Antibody Fv variants against the response regulator SirA

The target, SirA from Gammaproteobacteria: MPTFDKELDTSGLNCPMPVMKTKKMLQSLEAGQVLHLLATDVGTKSDIPALVNKTGDQIVETSEEGGKFHFYIRKAS

The starting Fv, numbered sequentially along each chain: VH: QVQLVQSGAEVKKPGASVKVSCKAFGYSIIDDYIHWVRQAPGQGLEWVGWILAVNGYTNYAQKFQGRVTMTRDTSISTAYMELSRLRSDDTAVYYCARQYATTFYFDIWGQGTMVTVSS VL: DIQMTQSPSSVSASVGDRVTIACRASESVEEAVNWYQQRPGKAPQLLIYAADNLYSGVPSRFSGSGSGTDFTLTINSLQPEDFATYYCQQYYFKPTTFGGGTKLEIK

All structures and binding outcomes here are computed, and none has been tested by experiment.

Trial 1. Is the variant with VH tyrosine 57 to asparagine and VH glutamine 99 to proline a stronger binder? Prediction: no, it is far weaker, and the starting design remains the current lead. VH Tyr57 in CDR-H2 rests on target Val42, while VH Gln99 in CDR-H3 grazes target Cys15. The variant cannot be placed reliably on SirA. Losing the aromatic ring may cost packing, and proline may distort its loop.

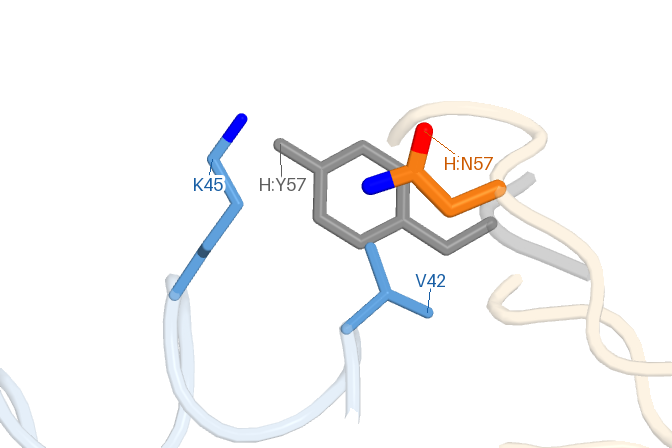
VH tyrosine 57 to asparagine near target Val42 and Lys45, with the old side chain gray, the new one orange and target residues blue. Here and below, any dashes link polar atoms that lie close in one sampled model; the text counts only contacts that most of the models share.

Trial 2. Would VL phenylalanine 93 to tryptophan and VL lysine 94 to serine make the binder better? Prediction: probably, yes, and this variant becomes the current lead. In CDR-L3, the larger ring of VL Trp93 covers target Gly12 as well as Leu13, where phenylalanine reaches only Leu13. Serine keeps the lysine's backbone hydrogen bond to target Gly12 and its packing against Asn14. The broader ring is a plausible source of the gain, though the serine may contribute.

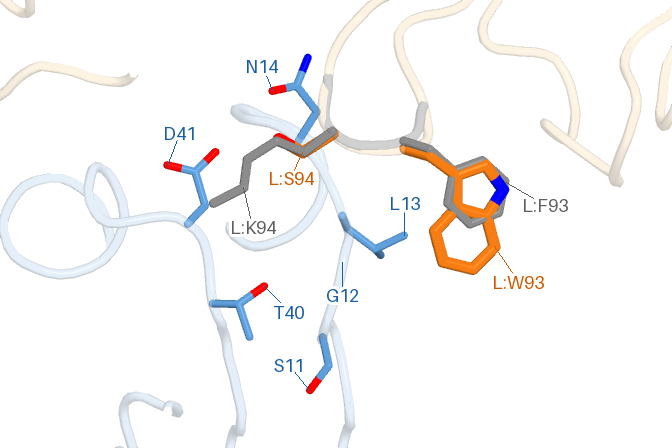
VL phenylalanine 93 to tryptophan and lysine 94 to serine beside target Gly12, Leu13 and Asn14.

Trial 3. What is the likely effect of VL tyrosine 92 to arginine and VL serine 94 to arginine? Prediction: a large loss in binding. In the current lead, VL Tyr92 lies against target Leu13, Met17 and Lys21, and the backbones of these two CDR-L3 residues hydrogen-bond to target Asn14 and Gly12. No dependable model of the new complex emerges. Two long, positive side chains probably suit this partly hydrophobic patch poorly, particularly with a lysine in it.

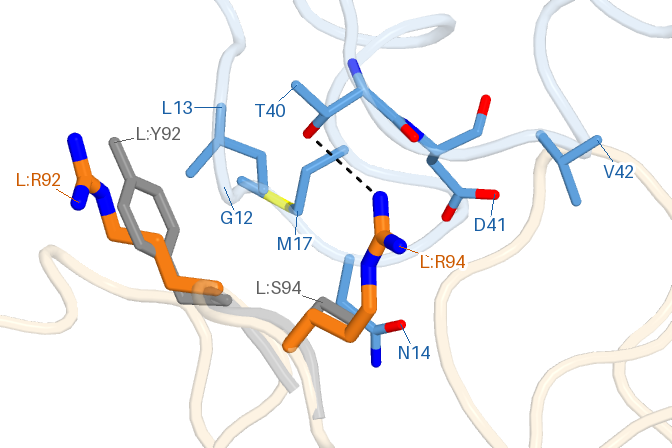
VL tyrosine 92 and serine 94, each changed to arginine, near target Gly12, Leu13, Asn14 and Met17.

Trial 4. Could VH serine 28 to asparagine and VH asparagine 55 to alanine weaken the interaction? Prediction: unlikely; they should strengthen it, and both are carried forward. VH position 28, in CDR-H1, makes no lasting contact with either side chain. In CDR-H2, alanine gives up the asparagine's faint touch on target Ser46. The contacts do not explain this gain.

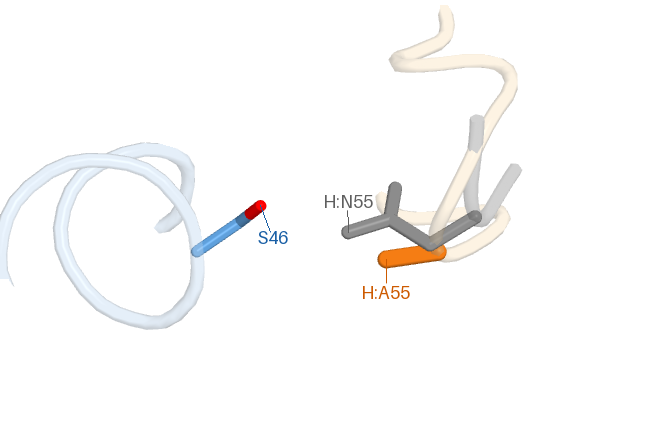
VH asparagine 55 to alanine near target Ser46.

Trial 5. Is the variant with VH tyrosine 57 to threonine and VH threonine 102 to isoleucine a stronger binder? Prediction: no, it is much weaker. VH Tyr57 spans Val42 and Lys45 on a target helix, whereas threonine reaches only Val42. VH position 102, in CDR-H3, just brushes target Pro16 either way. The shorter reach at 57 is a likely cost, apparently not repaid by new packing between VH Trp50 and target Gly43.

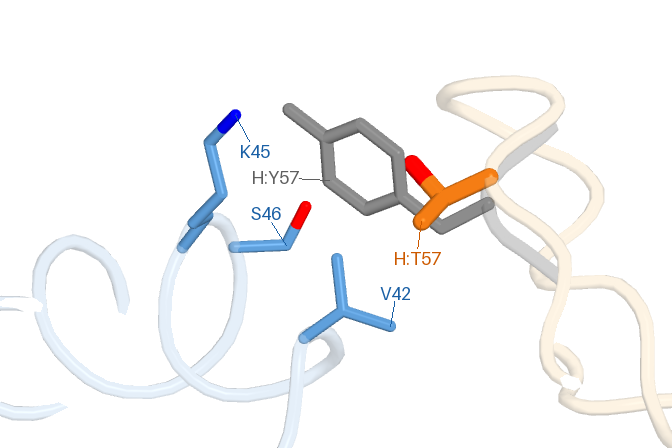
VH tyrosine 57 to threonine beside target Val42, Lys45 and Ser46.

Trial 6. Would VL tyrosine 92 to leucine and VL tryptophan 93 to tyrosine improve the binder? Prediction: probably not; it looks worse. Leucine retains target Leu13, Met17 and the backbone bond to Asn14, but loses Lys21. VL Tyr93 holds target Leu13 without covering Gly12. Each smaller side chain gives up an edge of the patch, which may account for the decline.

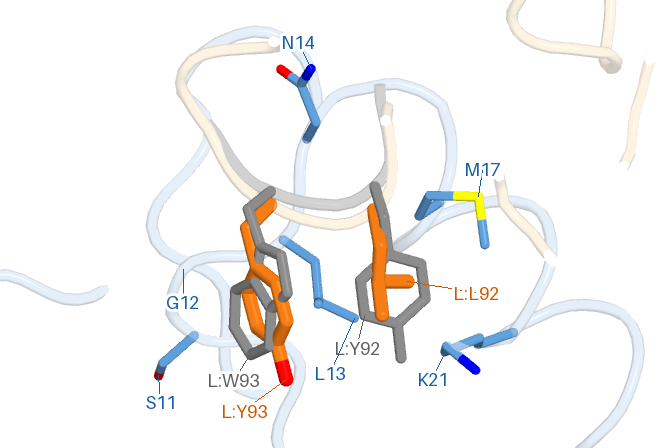
VL tyrosine 92 to leucine and tryptophan 93 to tyrosine with target Gly12, Leu13, Met17 and Lys21.

Trial 7. What should we expect from VL glutamate 30 to aspartate and VL tyrosine 91 to valine? Prediction: likely a loss in binding. VL Glu30 in CDR-L1 forms a salt bridge with target Lys21. Aspartate has the same charge but loses the bridge, presumably because it is one carbon shorter. In CDR-L3, VL Val91 shows a backbone hydrogen bond to target Asn14, but the tyrosine's packing on Pro16 and Met17 is gone.

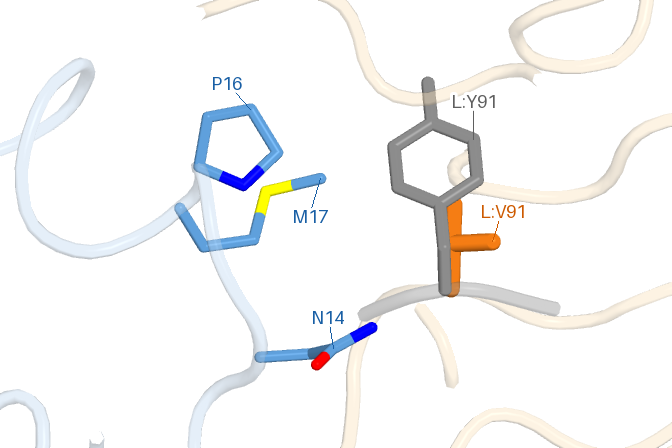
VL tyrosine 91 to valine beside target Asn14, Pro16 and Met17.

Trial 8. Could VH threonine 102 to phenylalanine and VL tyrosine 92 to aspartate weaken the interaction? Prediction: yes, and severely. VH Thr102 only skims target Pro16, while VL Tyr92 covers target Leu13, Met17 and Lys21. The variant's position on SirA is too uncertain to assign contacts. Burying a carboxylate against leucine and methionine would be costly, and the new ring might also crowd CDR-H3.

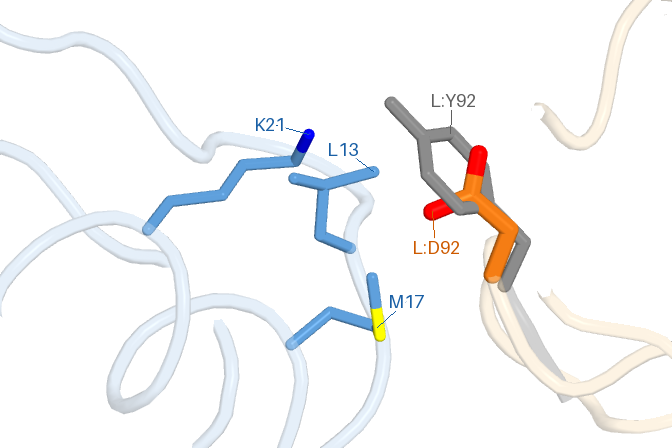
VL tyrosine 92 to aspartate near target Leu13, Met17 and Lys21.

Trial 9. Does the variant with VL glutamate 30 to tryptophan and VL tyrosine 91 to phenylalanine bind more strongly? Prediction: no, it is weaker. Tryptophan forfeits the salt bridge to target Lys21 and finds no steady partner. VL Phe91 has a backbone bond to target Asn14 but, despite its ring, loses the packing on Pro16 and Met17. Farther off, VH Tyr57 gains target Ser46 and VH Tyr33 stops packing against target Asp47, suggesting a shift across the interface.

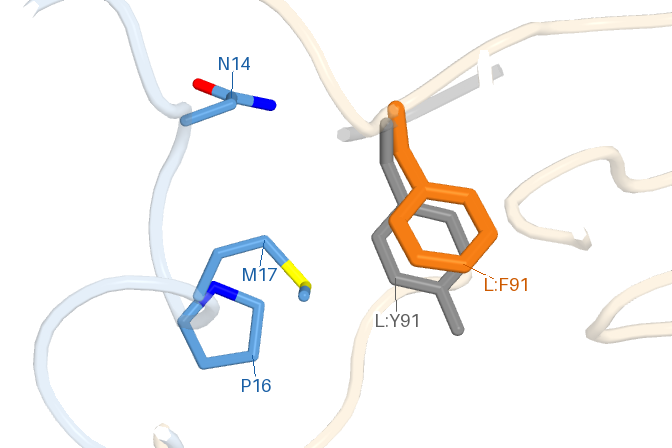
VL tyrosine 91 to phenylalanine beside target Asn14, Pro16 and Met17.

Trial 10. Would VL glutamate 30 to leucine and VL tyrosine 92 to phenylalanine make the binder better? Prediction: probably not; it looks far worse. Phenylalanine preserves the contacts with target Leu13, Asn14 and Met17 but no longer meets Lys21, and uncharged leucine cannot replace the salt bridge. Target Lys21 thus loses both partners at once, a plausible reason for so large a drop.

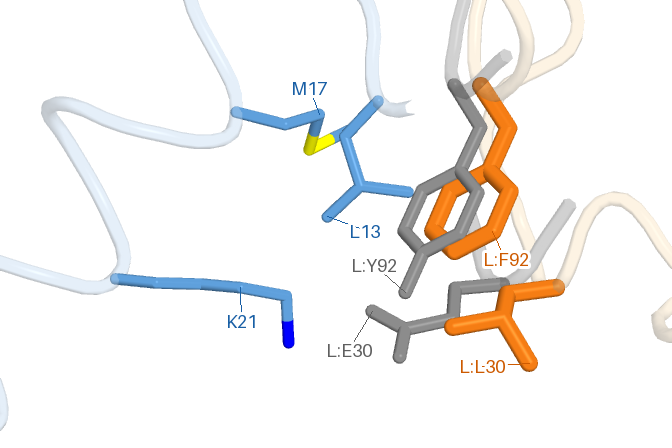
VL glutamate 30 to leucine and tyrosine 92 to phenylalanine around target Leu13, Met17 and Lys21.

Trial 11. What is the likely effect of VL tyrosine 92 to phenylalanine and VL tryptophan 93 to valine? Prediction: a steep loss in binding. VL Phe92 again misses target Lys21, and valine only grazes the target loop from Gly12 to Asn14. The unchanged VL Ser94 also loses its backbone bond to target Gly12. A large ring at VL position 93 may therefore help hold the neighboring backbone in place.

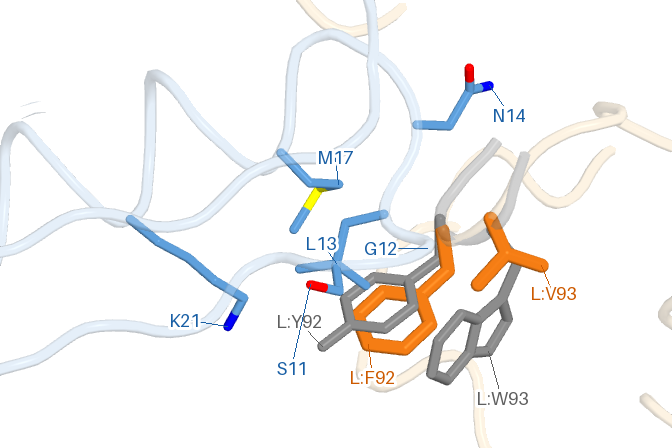
VL tyrosine 92 to phenylalanine and tryptophan 93 to valine with target Gly12, Leu13, Asn14 and Lys21.

Trial 12. Could VH alanine 55 to glycine and VL tryptophan 93 to phenylalanine weaken the interaction? Prediction: yes, they likely do. Neither residue at VH position 55 makes steady contact, though glycine may loosen CDR-H2. Returning VL position 93 to phenylalanine keeps target Leu13 and uncovers Gly12. This fits a preference for tryptophan without isolating it.

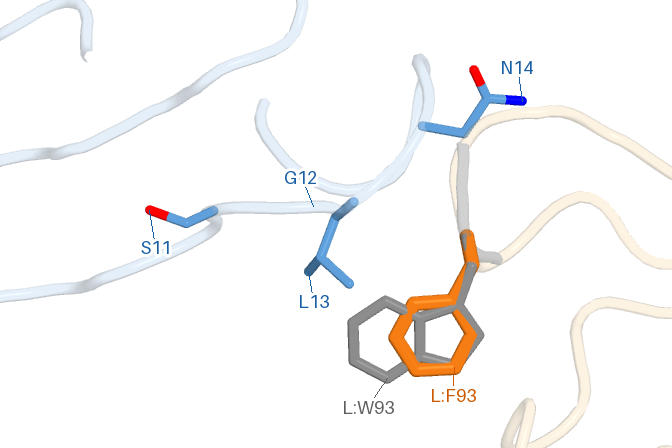
VL tryptophan 93 to phenylalanine beside target Ser11, Gly12, Leu13 and Asn14.

Trial 13. Is the variant with VL tyrosine 92 to lysine and VL tryptophan 93 to tyrosine a stronger binder? Prediction: no, it is far weaker. VL Lys92 keeps target Leu13 and the backbone bond to Asn14 but loses Met17 and Lys21, perhaps repelled by the latter's like charge. VL Tyr93 gives up target Gly12. Backbone pairing seems insufficient without the packing around it.

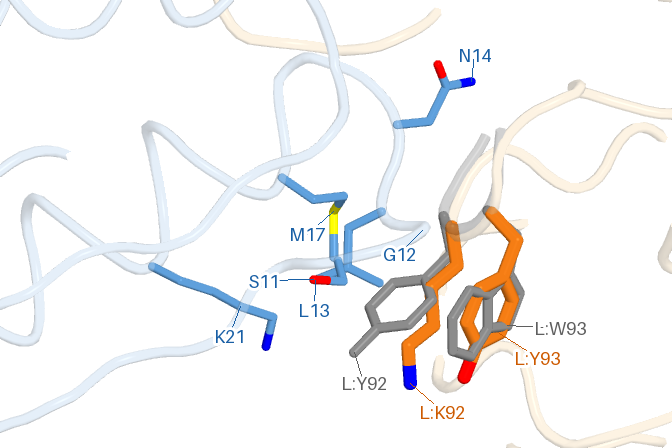
VL tyrosine 92 to lysine and tryptophan 93 to tyrosine near target Gly12, Leu13, Met17 and Lys21.

Trial 14. Would VH tryptophan 50 to threonine and VH threonine 58 to tyrosine help? Prediction: probably not; the binder looks much worse. In CDR-H2, VH Trp50 presses against target Val42. Threonine loses that contact, and VH Tyr58 touches the valine as lightly as its predecessor. VH Tyr33 trades packing on target Asp47 for Gly43, while target Asn14 gains a backbone bond from VL Trp93 and loses packing from VL Ser94. The added ring apparently cannot replace the one removed.

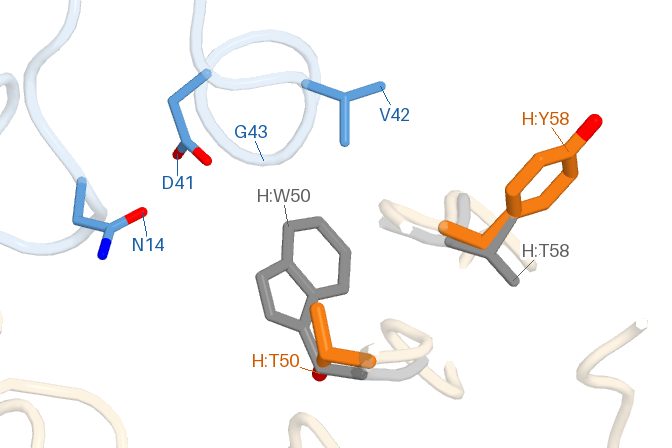
VH tryptophan 50 to threonine and threonine 58 to tyrosine near target Asn14, Val42 and Gly43.

Trial 15. What follows from VH tyrosine 57 to glutamate and VL tyrosine 92 to phenylalanine? Prediction: likely a large loss in binding. Glutamate exchanges packing on target Val42 and Lys45 for a hydrogen bond to Ser46, and VH Trp50 picks up target Gly43. This time VL Phe92 keeps all the tyrosine's contacts, including target Lys21. That points toward the missing VH ring, although the lost VL hydroxyl could still matter.

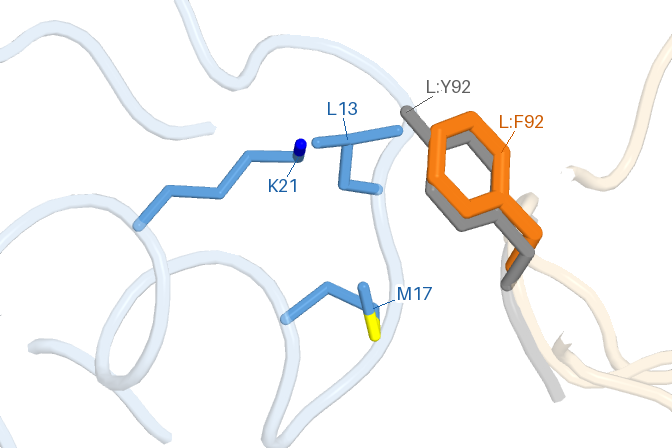
VL tyrosine 92 to phenylalanine beside target Leu13, Met17 and Lys21.

Trial 16. Could VH alanine 101 to tryptophan and VH phenylalanine 104 to glycine weaken the interaction? Prediction: unlikely; they should strengthen it greatly, and this variant becomes the current lead. Where alanine has no steady contact, VH Trp101 reaches from CDR-H3 to Val19, Asp47, Ala50 and Lys54 on the target's helices. Glycine reduces the phenylalanine's packing on target Pro16 to a light touch, and VH Tyr57 gains target Ser46. The newly covered surface probably outweighs the loss, and glycine may give the loop room to position the tryptophan.

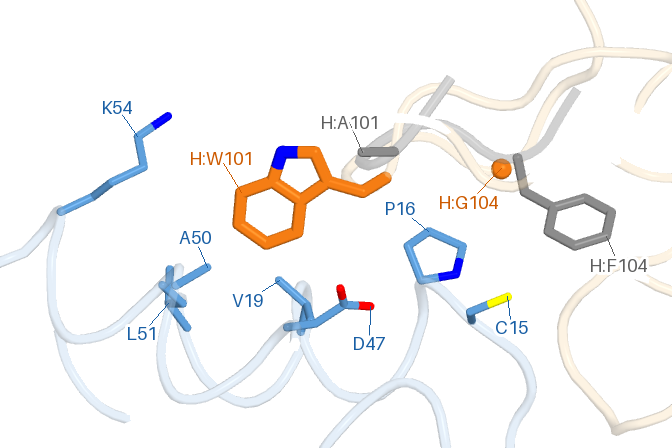
VH alanine 101 to tryptophan and phenylalanine 104 to glycine with target Pro16, Val19, Asp47, Ala50 and Lys54.

Trial 17. Is the variant with VH leucine 52 to arginine and VL tryptophan 93 to tyrosine a stronger binder? Prediction: no, it binds about as well, so the current lead stays. VH Leu52 in CDR-H2 skims target Gly43, Ser46 and Asp47, whereas arginine forms a salt bridge with that aspartate. VL Tyr93 again loses target Gly12. A gain at one site may cancel a loss at the other.

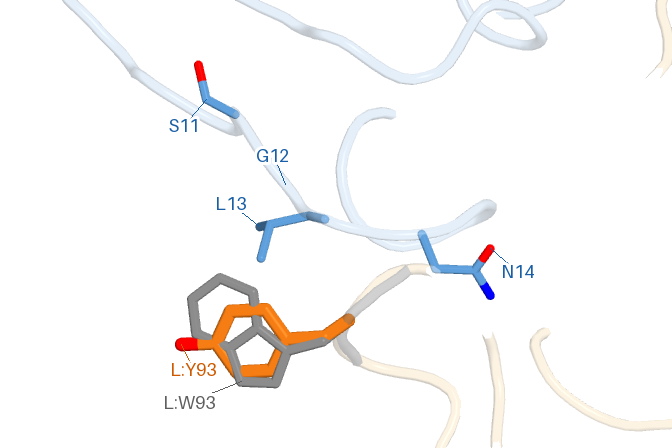
VL tryptophan 93 to tyrosine beside target Ser11, Gly12, Leu13 and Asn14.

Trial 18. Would VH glutamine 99 to phenylalanine and VH threonine 102 to methionine make the binder better? Prediction: probably not; it looks worse. Phenylalanine settles against target Cys15, where glutamine only brushes Cys15 and Pro16. Methionine extends the threonine's glancing contacts with target Pro16 and Met20 to Val19 and Lys23. VH Tyr57 loses target Ser46, but these contacts do not clearly explain the decline.

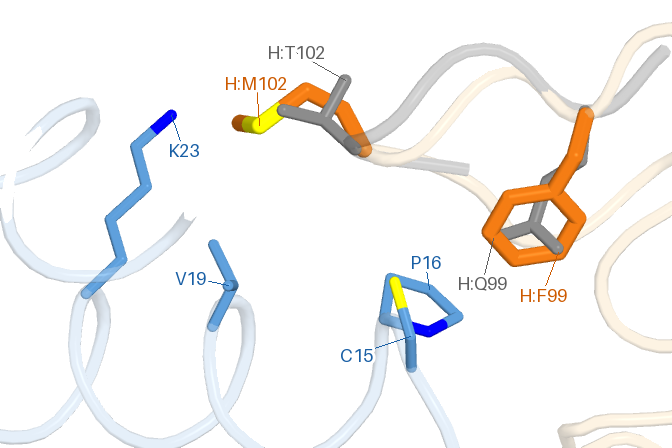
VH glutamine 99 to phenylalanine and threonine 102 to methionine near target Cys15, Pro16, Val19 and Lys23.

The best design overall is that of trial 16, predicted to bind far better than the start. Its substitutions give VH Asn28, Ala55, Trp101 and Gly104, together with VL Trp93 and Ser94.

Its sequence: VH: QVQLVQSGAEVKKPGASVKVSCKAFGYNIIDDYIHWVRQAPGQGLEWVGWILAVAGYTNYAQKFQGRVTMTRDTSISTAYMELSRLRSDDTAVYYCARQYWTTGYFDIWGQGTMVTVSS VL: DIQMTQSPSSVSASVGDRVTIACRASESVEEAVNWYQQRPGKAPQLLIYAADNLYSGVPSRFSGSGSGTDFTLTINSLQPEDFATYYCQQYYWSPTTFGGGTKLEIK

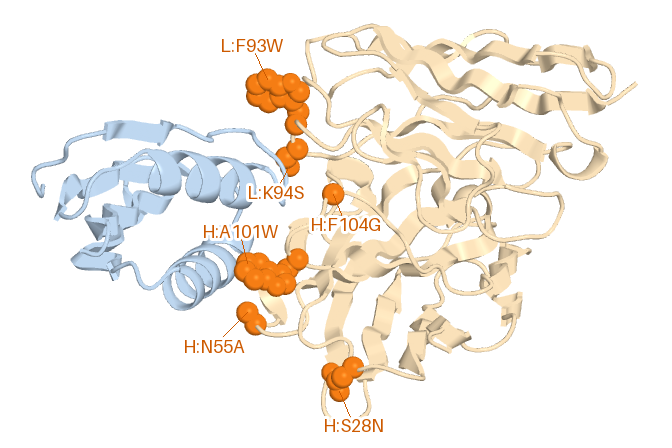
The final complex, with SirA pale blue, the binder pale orange and side chains that differ from the start as orange spheres.

What, then, does SirA want from a binder? The predictions favor a CDR-L3 whose backbone pairs with target Gly12 and Asn14, surrounded by aromatic side chains: VL Tyr91 on target Pro16 and Met17, VL Tyr92 on target Leu13, Met17 and Lys21, and VL Trp93 on target Gly12 and Leu13. Serine suffices at VL position 94, and VL Glu30 supplies the charge and reach to meet target Lys21.

On the VH side, they favor Tyr33 in CDR-H1 packing on target Cys15 and hydrogen-bonding to Asp47, with the rings of VH Trp50 and Tyr57 around target Val42. The largest predicted gain comes with VH Trp101, lying against the target's helices, paired with VH Gly104.

Because the substitutions come in pairs, lessons about single positions remain inferences. Still, the predictions argue against replacing VL Tyr92, especially with a charged residue, against breaking the salt bridge to target Lys21, and against removing the rings at VH 50 and 57 or VL 91 and 93. Nor do they reward bulk everywhere, as the larger pair at VH 99 and 102 shows.